# Fitting a nanobody to a ferredoxin domain

The target is a (2Fe-2S) ferredoxin domain-containing protein from Bdellovibrionales, possibly just one domain of it. The site combines a strand, the side of a helix and nearby loops, mixing hydrophobic and acidic residues.

Target sequence: MKKEENPWSKGIVLVCTKCHKSISSKSLHEEGNAGENLKTFLKKSFKESGDLSKIRIVTSSCLDVCIDELQALSYASVDGKTETFTVHPEADREELMQMLRQKIKG

The binder is a 122-residue nanobody, numbered sequentially rather than by an antibody scheme.

Starting sequence: QVQLQESGGGSVQAGGSLKLSCAASGRTSNIDAMGWFRQAPGQDREFVATIKRDGTTNYADSVKGRFTISRDNAKNTGYLQMNSLKPEDTAVYYCAAFLRYSEDSSIHTIYWGQGTQVTVSS

Predicted starting complex, target first:
Amino acid sequence: MKKEENPWSKGIVLVCTKCHKSISSKSLHEEGNAGENLKTFLKKSFKESGDLSKIRIVTSSCLDVCIDELQALSYASVDGKTETFTVHPEADREELMQMLRQKIKG
Amino acid sequence: QVQLQESGGGSVQAGGSLKLSCAASGRTSNIDAMGWFRQAPGQDREFVATIKRDGTTNYADSVKGRFTISRDNAKNTGYLQMNSLKPEDTAVYYCAAFLRYSEDSSIHTIYWGQGTQVTVSS
């Protein structure tokens, strides 16, 4: 087994695609899976700011945290800490971006 | 930061009952919800139940009518009463606490207990 360096210098975000089943269609404006749409938004935002070498955004079916009307995601930093969050996948995008930008500045 | 201490797990025959407890300590004033999740061998961790500070509950379909979640806000302790247990309820049960990321945030951070084993034999 051979160890390789991570292509991201700060961390990776995993966005759960299973949470969509627990989110009312009345609270969503975009078609498609709320988690996939959130990943696309975050990746585009970090690409535009030139931060894709710092942070990677992917989807996962394995976060296993689905609470009513909320989208789960995890941030795993390169220093080995993992934090799991719940957000609204559309309404909380600005706050989520601010939180993630803070995590990658250090 | 919160620490969660689970108790109440064990072995029981099908049809029996168990009550799980989860005591939270630390910065507990920011806990907006508590919950229970479970993970059987070879399976993903799955949602079981949540309870918000105001008492609002939500349950997975597989446990509705059999499990009751409750909390004592003064003691910062959550409970899961499990009745009519089935072999498929066998799993490690994890307590979760959902804390506001900051005082005014709608984003919540999840803190986990270490888990307690529940085994239901037929």

All structures and binding outcomes here are computed, not measured. The binder's third variable loop, CDR3, runs along the target's strand from Thr84 to Thr86, and its Ile107 nestles among target residues Phe85, Val87, Glu95 and Leu96. The binder's framework covers the target's Asp64 and Val65. Each candidate carries substitutions in the binder and is compared with the baseline, the best design so far.

## Arg109

Is a candidate with arginine in place of Thr109 predicted to bind worse than the starting design? No, it is better, and it becomes the baseline. This CDR3 threonine rests against the target's Phe85. Arginine keeps that contact and reaches the target's Glu83, forming a salt bridge. Its length and positive charge both seem to suit this acidic stretch of strand.

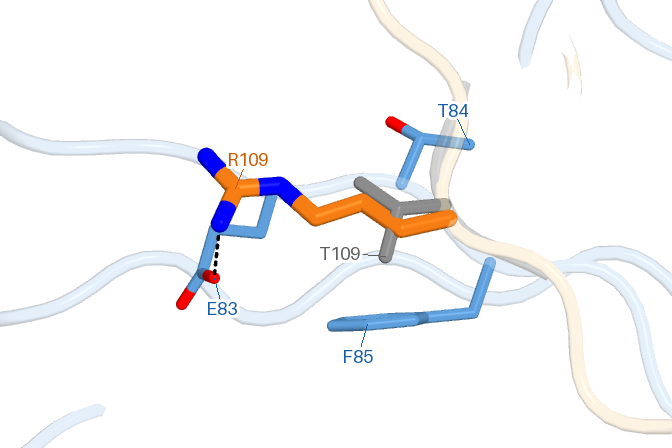
Arginine in place of Thr109 beside target Glu83, Thr84 and Phe85, with the old side chain gray, the new one orange and target residues blue. Throughout, dashed lines are the polar contacts of just the one model drawn; a bond that most other predictions lack is treated as absent in the text.

## Phe101, Asp106 and Gly108

Do phenylalanine in place of Tyr101, aspartate in place of Ser106 and glycine in place of His108 make a better binder? No, the prediction is far poorer, with no reliable placement on the target. In the baseline, these CDR3 residues respectively touch the target's Met99, hydrogen-bond to its Asp92 and pair with its Thr86 backbone. Aspartate could repel Asp92, and glycine could loosen the pairing, but the effects are not separated.

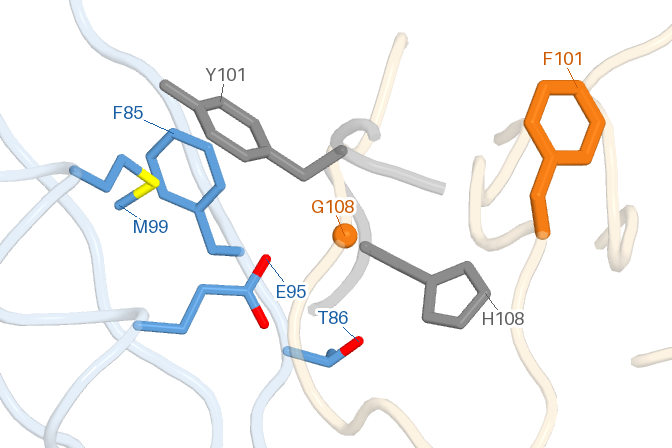
Phe101 and Gly108, overlaid on the earlier pose, near target Phe85, Thr86, Glu95 and Met99.

## Lys58

Does lysine in place of Asn58 outperform the baseline? No, they are predicted to perform alike. This CDR2 asparagine only grazes the target's Asp68, whereas lysine forms a salt bridge with it. Meanwhile, the binder's Arg109 comes near the target's positively charged Lys81, which may offset the gain. Asn58 stays.

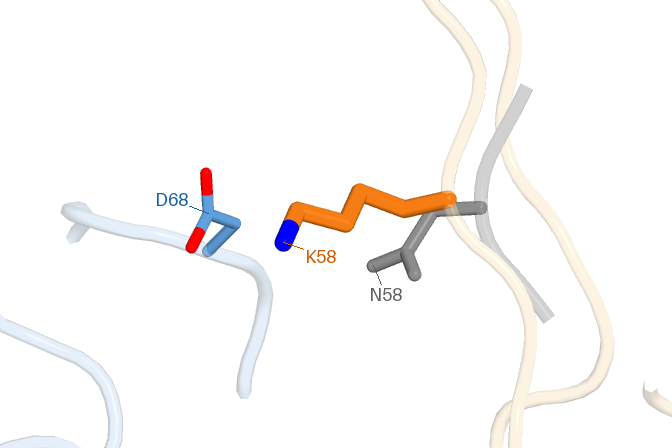
Lysine in place of Asn58 beside target Asp68.

## Tyr58, Val101 and Leu105

Would tyrosine in place of Asn58, valine in place of Tyr101 and leucine in place of Ser105 make binding weaker or stronger? Much weaker, by prediction, and no dependable complex emerges. Leucine cannot make serine's side-chain hydrogen bond to the target's Glu95, and valine may be too short to reach its Met99. The added bulk near its Asp68 could also contribute.

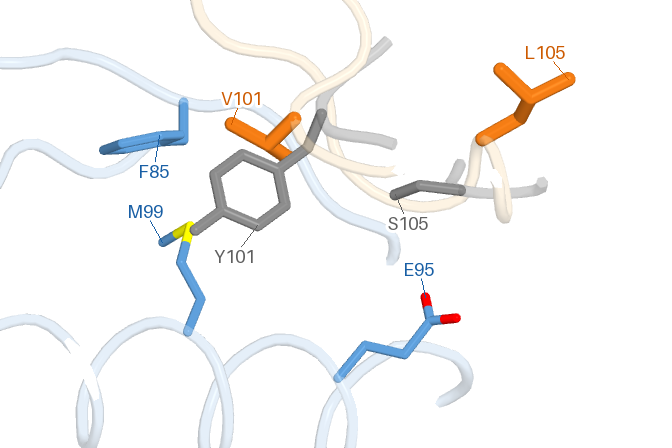
Val101 and Leu105 near target Phe85, Glu95 and Met99.

## Gly108

In which direction does glycine in place of His108, alone, push predicted binding? Sharply downward, leaving the binder without a convincing position. Histidine bonds to the target's Thr86 through its backbone, which glycine could do in principle. Glycine's flexibility, however, probably makes the extended strand shape harder to hold. This substitution alone could account for the earlier loss with Phe101 and Asp106.

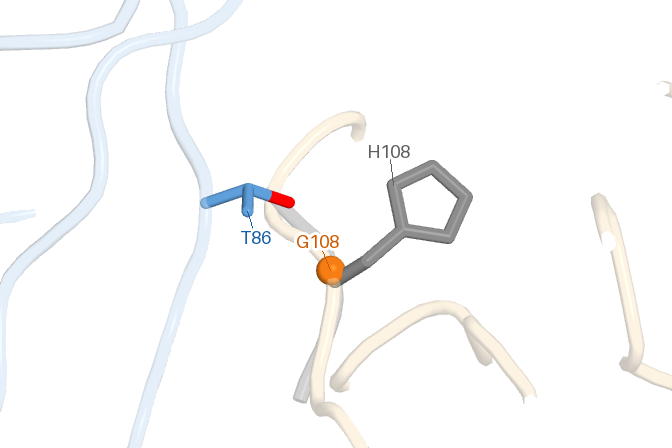
Glycine in place of His108 beside target Thr86.

## Ile33, Leu101 and Thr106

Is a candidate with isoleucine in place of Ala33, leucine in place of Tyr101 and threonine in place of Ser106 worse at binding? No, it is predicted to be better, and all three enter the baseline. Leucine keeps tyrosine's contact with the target's Met99 and adds its Phe85. Threonine preserves the hydrogen bond to the target's Asp92, while Ile33, in CDR1, newly brushes its Leu70. Better hydrophobic packing is a plausible cause, though no single substitution can claim it.

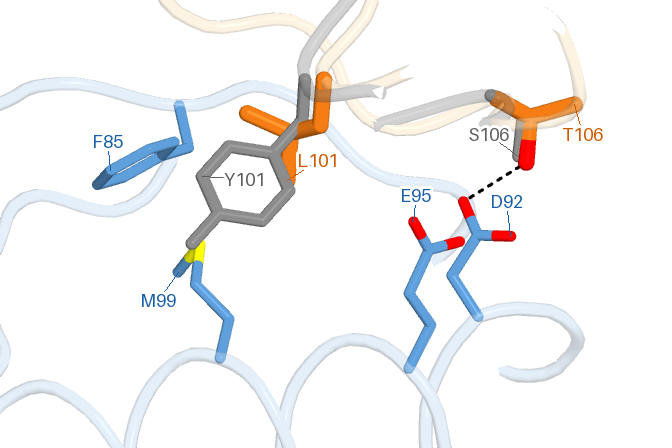
Leu101 and Thr106 near target Phe85, Asp92, Glu95 and Met99.

## Val110

Does valine in place of Ile110 make a better binder? No, the two are on par in the prediction. Valine retains this CDR3 position's packing and backbone hydrogen bond with the target's Thr84, but loses touch with its Val65. Both side chains branch next to the backbone and favor strands, which may matter more than the lost contact. Ile110 stays.

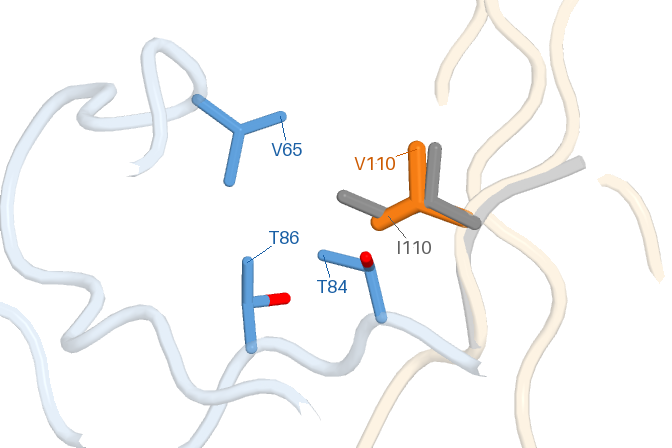
Valine in place of Ile110 near target Val65, Thr84 and Thr86.

## Leu98, His105 and Gln109

Do leucine in place of Phe98, histidine in place of Ser105 and glutamine in place of Arg109 outperform the baseline? No, they are predicted to underperform. Histidine still bonds to the target's Glu95, but glutamine trades the Glu83 salt bridge for a hydrogen bond, and leucine loses the target's Thr86. The binder's Phe47, Leu101 and Ile107 also lose contacts with target Ile67, Met99 and Phe85, respectively. Although the binder's Asp44 now rests against the target's Asp64, the interface seems looser overall.

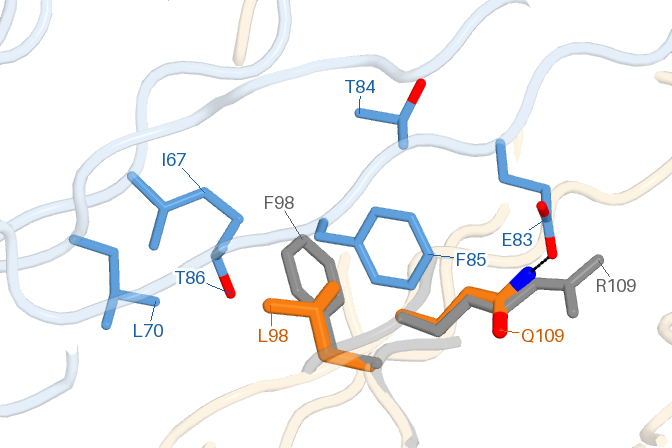
Gln109 and Leu98 near target Ile67, Glu83, Phe85 and Thr86.

## Arg101, Asp105 and Tyr106

Would arginine in place of Leu101, aspartate in place of Ser105 and tyrosine in place of Thr106 weaken binding or strengthen it? The prediction is much weaker, with no trustworthy binding arrangement. Arginine brings charge to the target's hydrophobic Phe85 and Met99, aspartate would face its like-charged Glu95, and tyrosine is bulky for the spot beside its Asp92. Any of these could be responsible.

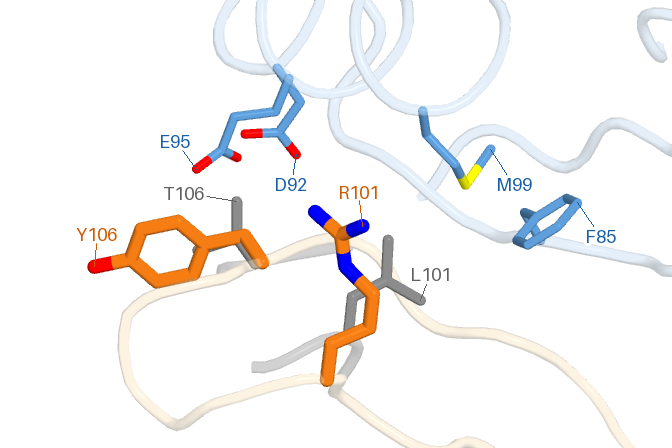
Tyr106 and Arg101 near target Phe85, Asp92, Glu95 and Met99.

## Tyr52

Which way does tyrosine in place of Lys52 move predicted binding? Nowhere; it stays put. This CDR2 lysine has no lasting contact with the target, and tyrosine merely skims the target's Asp68. The position seems too peripheral for this exchange to matter, and Lys52 stays.

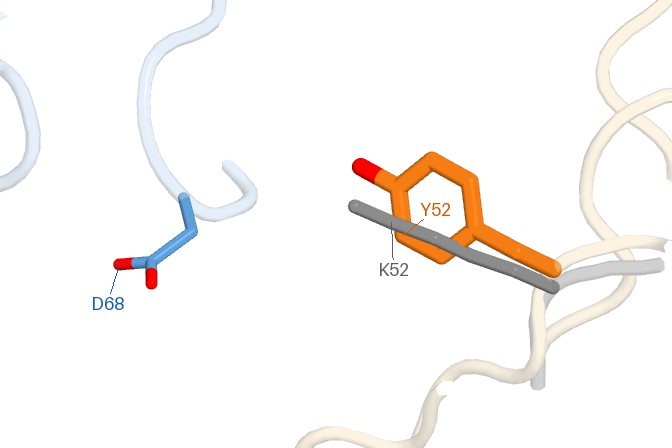
Tyrosine in place of Lys52 beside target Asp68.

## Ser52, Pro108 and Val110

Is a candidate with serine in place of Lys52, proline in place of His108 and valine in place of Ile110 worse at binding? Yes, it is predicted to be far worse, and its placement is unresolved. Valine is tolerated alone, and Lys52 has no steady contact to lose, so suspicion falls on proline. It lacks a backbone amide hydrogen and restricts the chain's shape, likely disrupting the pairing with the target's Thr86.

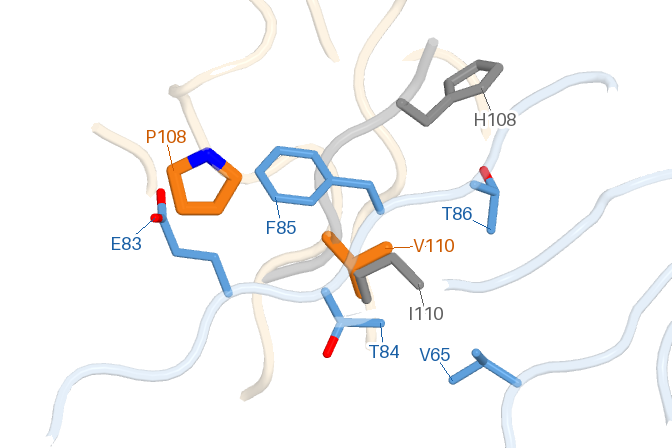
Val110 and Pro108, overlaid on the earlier pose, near target Val65, Thr84 and Thr86.

## Tyr110

Does tyrosine in place of Ile110 make a better binder? No, a far poorer one is predicted, with no credible fit to the target. Isoleucine sits between the target's Val65 and Thr84 while bonding to the Thr84 backbone. Since the smaller valine is accepted, an aromatic ring probably crowds this space and pushes the paired strands apart.

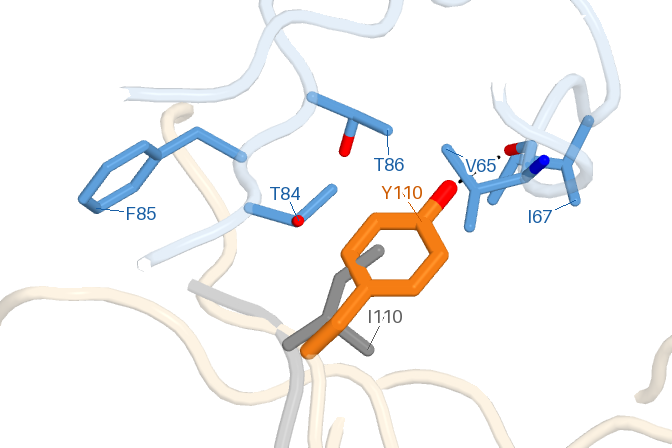
Tyrosine in place of Ile110 near target Val65, Ile67, Thr84 and Thr86.

## Val50, Tyr52 and Trp98

Do valine in place of Thr50, tyrosine in place of Lys52 and tryptophan in place of Phe98 outperform the baseline? No, their predicted binding is alike, and none is kept. Tryptophan meets the target's Ile67 and Thr86 just as phenylalanine does, suggesting room for a larger ring but little reward. In CDR2, valine grazes the target's Ile67 as threonine does, and tyrosine lightly touches its Ile67 and Asp68.

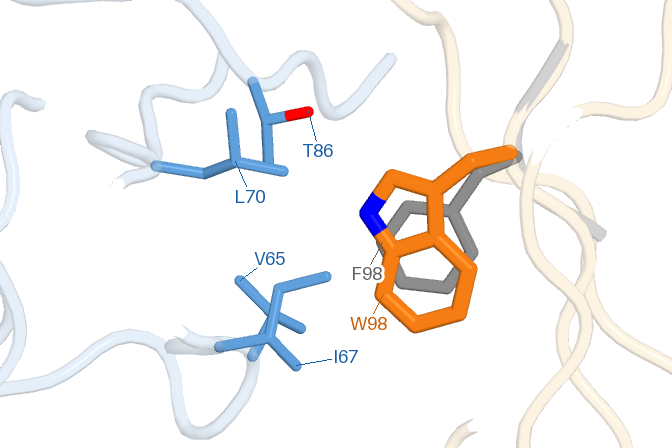
Tryptophan in place of Phe98 near target Val65, Ile67, Leu70 and Thr86.

## Leu98

Would leucine in place of Phe98, alone, bind more weakly or more strongly? Probably neither; the predictions are roughly equal, and Phe98 stays. Leucine still covers the target's Ile67, although it loses Thr86 and the binder's Phe47 slips off Ile67. A ring appears optional here, so the earlier decline with His105 and Gln109 likely involves one or both of those substitutions.

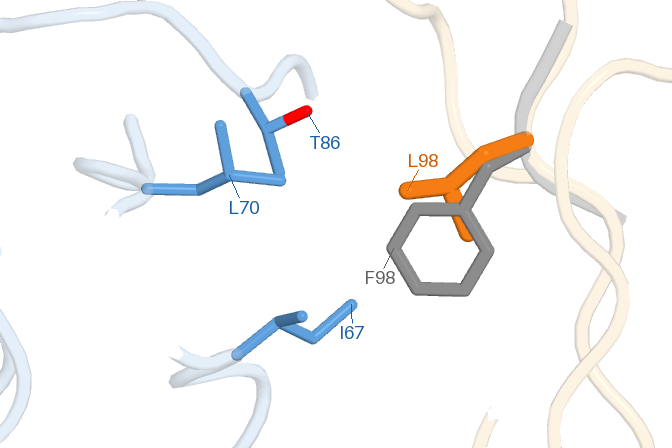
Leucine in place of Phe98 near target Ile67, Leu70 and Thr86.

## Leu98, Arg105 and Phe110

In which direction do leucine in place of Phe98, arginine in place of Ser105 and phenylalanine in place of Ile110 push predicted binding? Steeply downward, with no well-defined complex. Leucine alone is tolerated. Phenylalanine may crowd the target's Val65 and Thr84, as suspected for tyrosine. Arginine complements the target's Glu95 in charge but is much longer than serine, so it may share the blame.

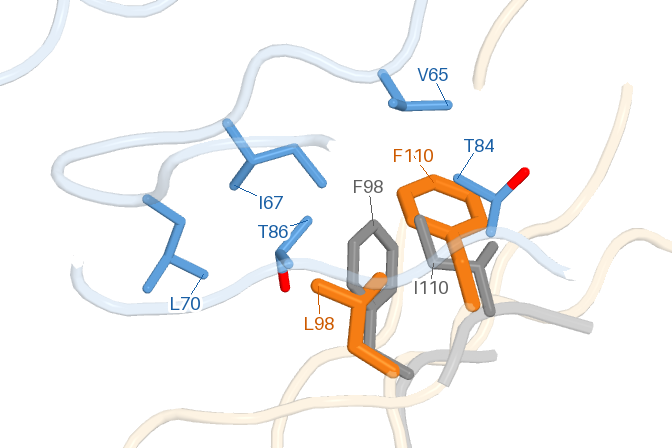
Phe110 and Leu98 near target Val65, Ile67, Thr84 and Thr86.

## Ile50, Ser106 and His109

Is a candidate with isoleucine in place of Thr50, serine in place of Thr106 and histidine in place of Arg109 worse at binding? No, it is predicted to be equivalent, and the baseline stands. Histidine lies against the target's Glu83 and Phe85 without the salt bridge, and serine keeps the hydrogen bond to its Asp92. Isoleucine now packs against the target's Ile67 and Asp68. Either that compensates, or packing at 109 supplies much of arginine's benefit.

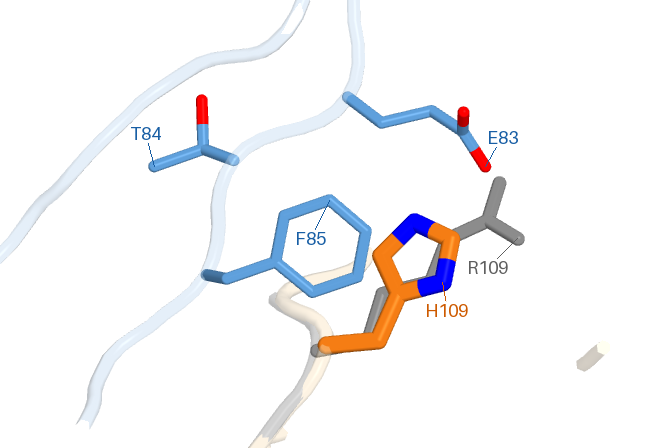
Histidine in place of Arg109 beside target Glu83, Thr84 and Phe85.

## Leu98, Tyr107 and Leu110

Do leucine in place of Phe98, tyrosine in place of Ile107 and leucine in place of Ile110 make a better binder? No, predicted binding is far poorer, and no clear docking position is found. Ile107 is surrounded by the target's Phe85, Val87, Asp92, Glu95 and Leu96, a pocket that tyrosine may overfill. Leu110 also branches farther from the backbone than isoleucine and may fit poorly by the target's Thr84. The two effects cannot be told apart.

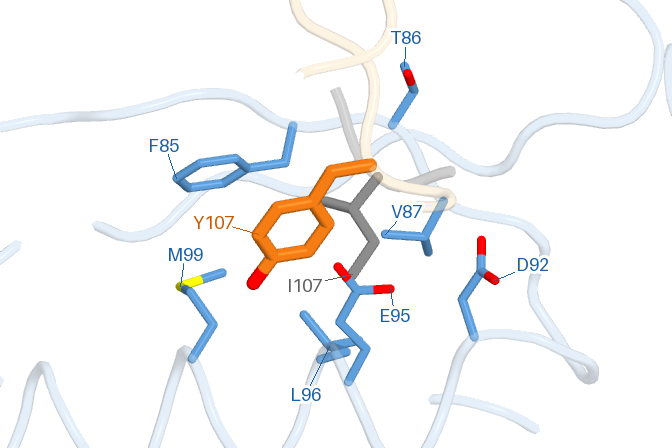
Tyrosine in place of Ile107 among target Phe85, Val87, Asp92, Glu95 and Leu96.

## Asp29, Leu108 and Val110

Do aspartate in place of Ser29, leucine in place of His108 and valine in place of Ile110 outperform the baseline? Yes, they are predicted to, and all three are kept. Leucine and valine preserve the backbone bonds to the target's Thr86 and Thr84, though valine again loses Val65. Neither residue at 29, in CDR1, steadily touches the target. The contacts do not explain the gain; valine alone is neutral, so Leu108, Asp29 or the combination is presumably responsible.

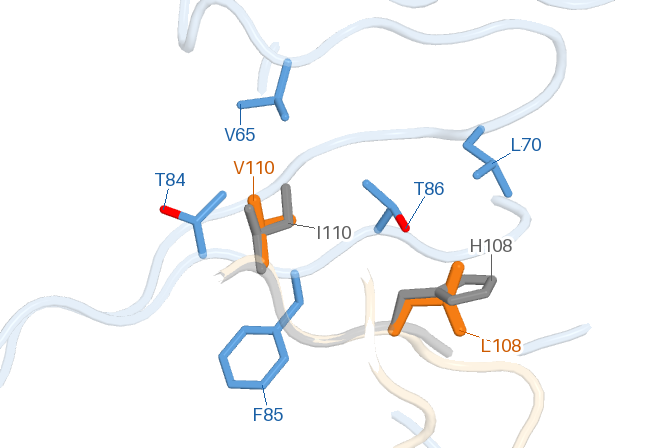
Val110 and Leu108 near target Val65, Thr84, Phe85 and Thr86.

## What this target wants from a binder

The best design carries Asp29, Ile33, Leu101, Thr106, Leu108, Arg109 and Val110. It is predicted to bind far better than the starting design, with moderate confidence in the modelled interface.

Final sequence: QVQLQESGGGSVQAGGSLKLSCAASGRTDNIDIMGWFRQAPGQDREFVATIKRDGTTNYADSVKGRFTISRDNAKNTGYLQMNSLKPEDTAVYYCAAFLRLSEDSTILRVYWGQGTQVTVSS

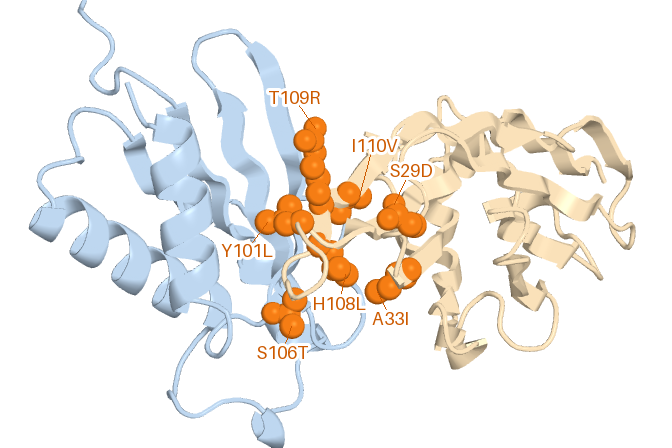
The final complex, with the target pale blue, the binder pale orange and side chains that differ from the start as orange spheres.

The predictions favor a CDR3 that pairs with the target's strand, through binder positions 108 and 110 opposite Thr86 and Thr84. Leucine or histidine suits 108, and valine or isoleucine suits 110. Between them, arginine at 109 reaches the target's Glu83 and Phe85, though histidine serves in one combination.

Toward the helix, the favored designs keep Ile107 in its pocket and Leu101 against the target's Phe85 and Met99. Small hydroxyl side chains at 105 and 106 bond to the target's Glu95 and Asp92. A hydrophobic residue at 98 covers the target's Ile67, while framework Phe37 and Trp112 cover its Val65. Extra CDR2 contacts near the target's Asp68 bring no clear gain.

The clearest things to avoid are glycine at 108 and tyrosine at 110, each of which sharply lowers predicted binding alone. On evidence from combinations only, the predictions also discourage proline at 108, phenylalanine at 110, a large ring at 107, and acidic residues at 105 or 106 facing the target's own acids.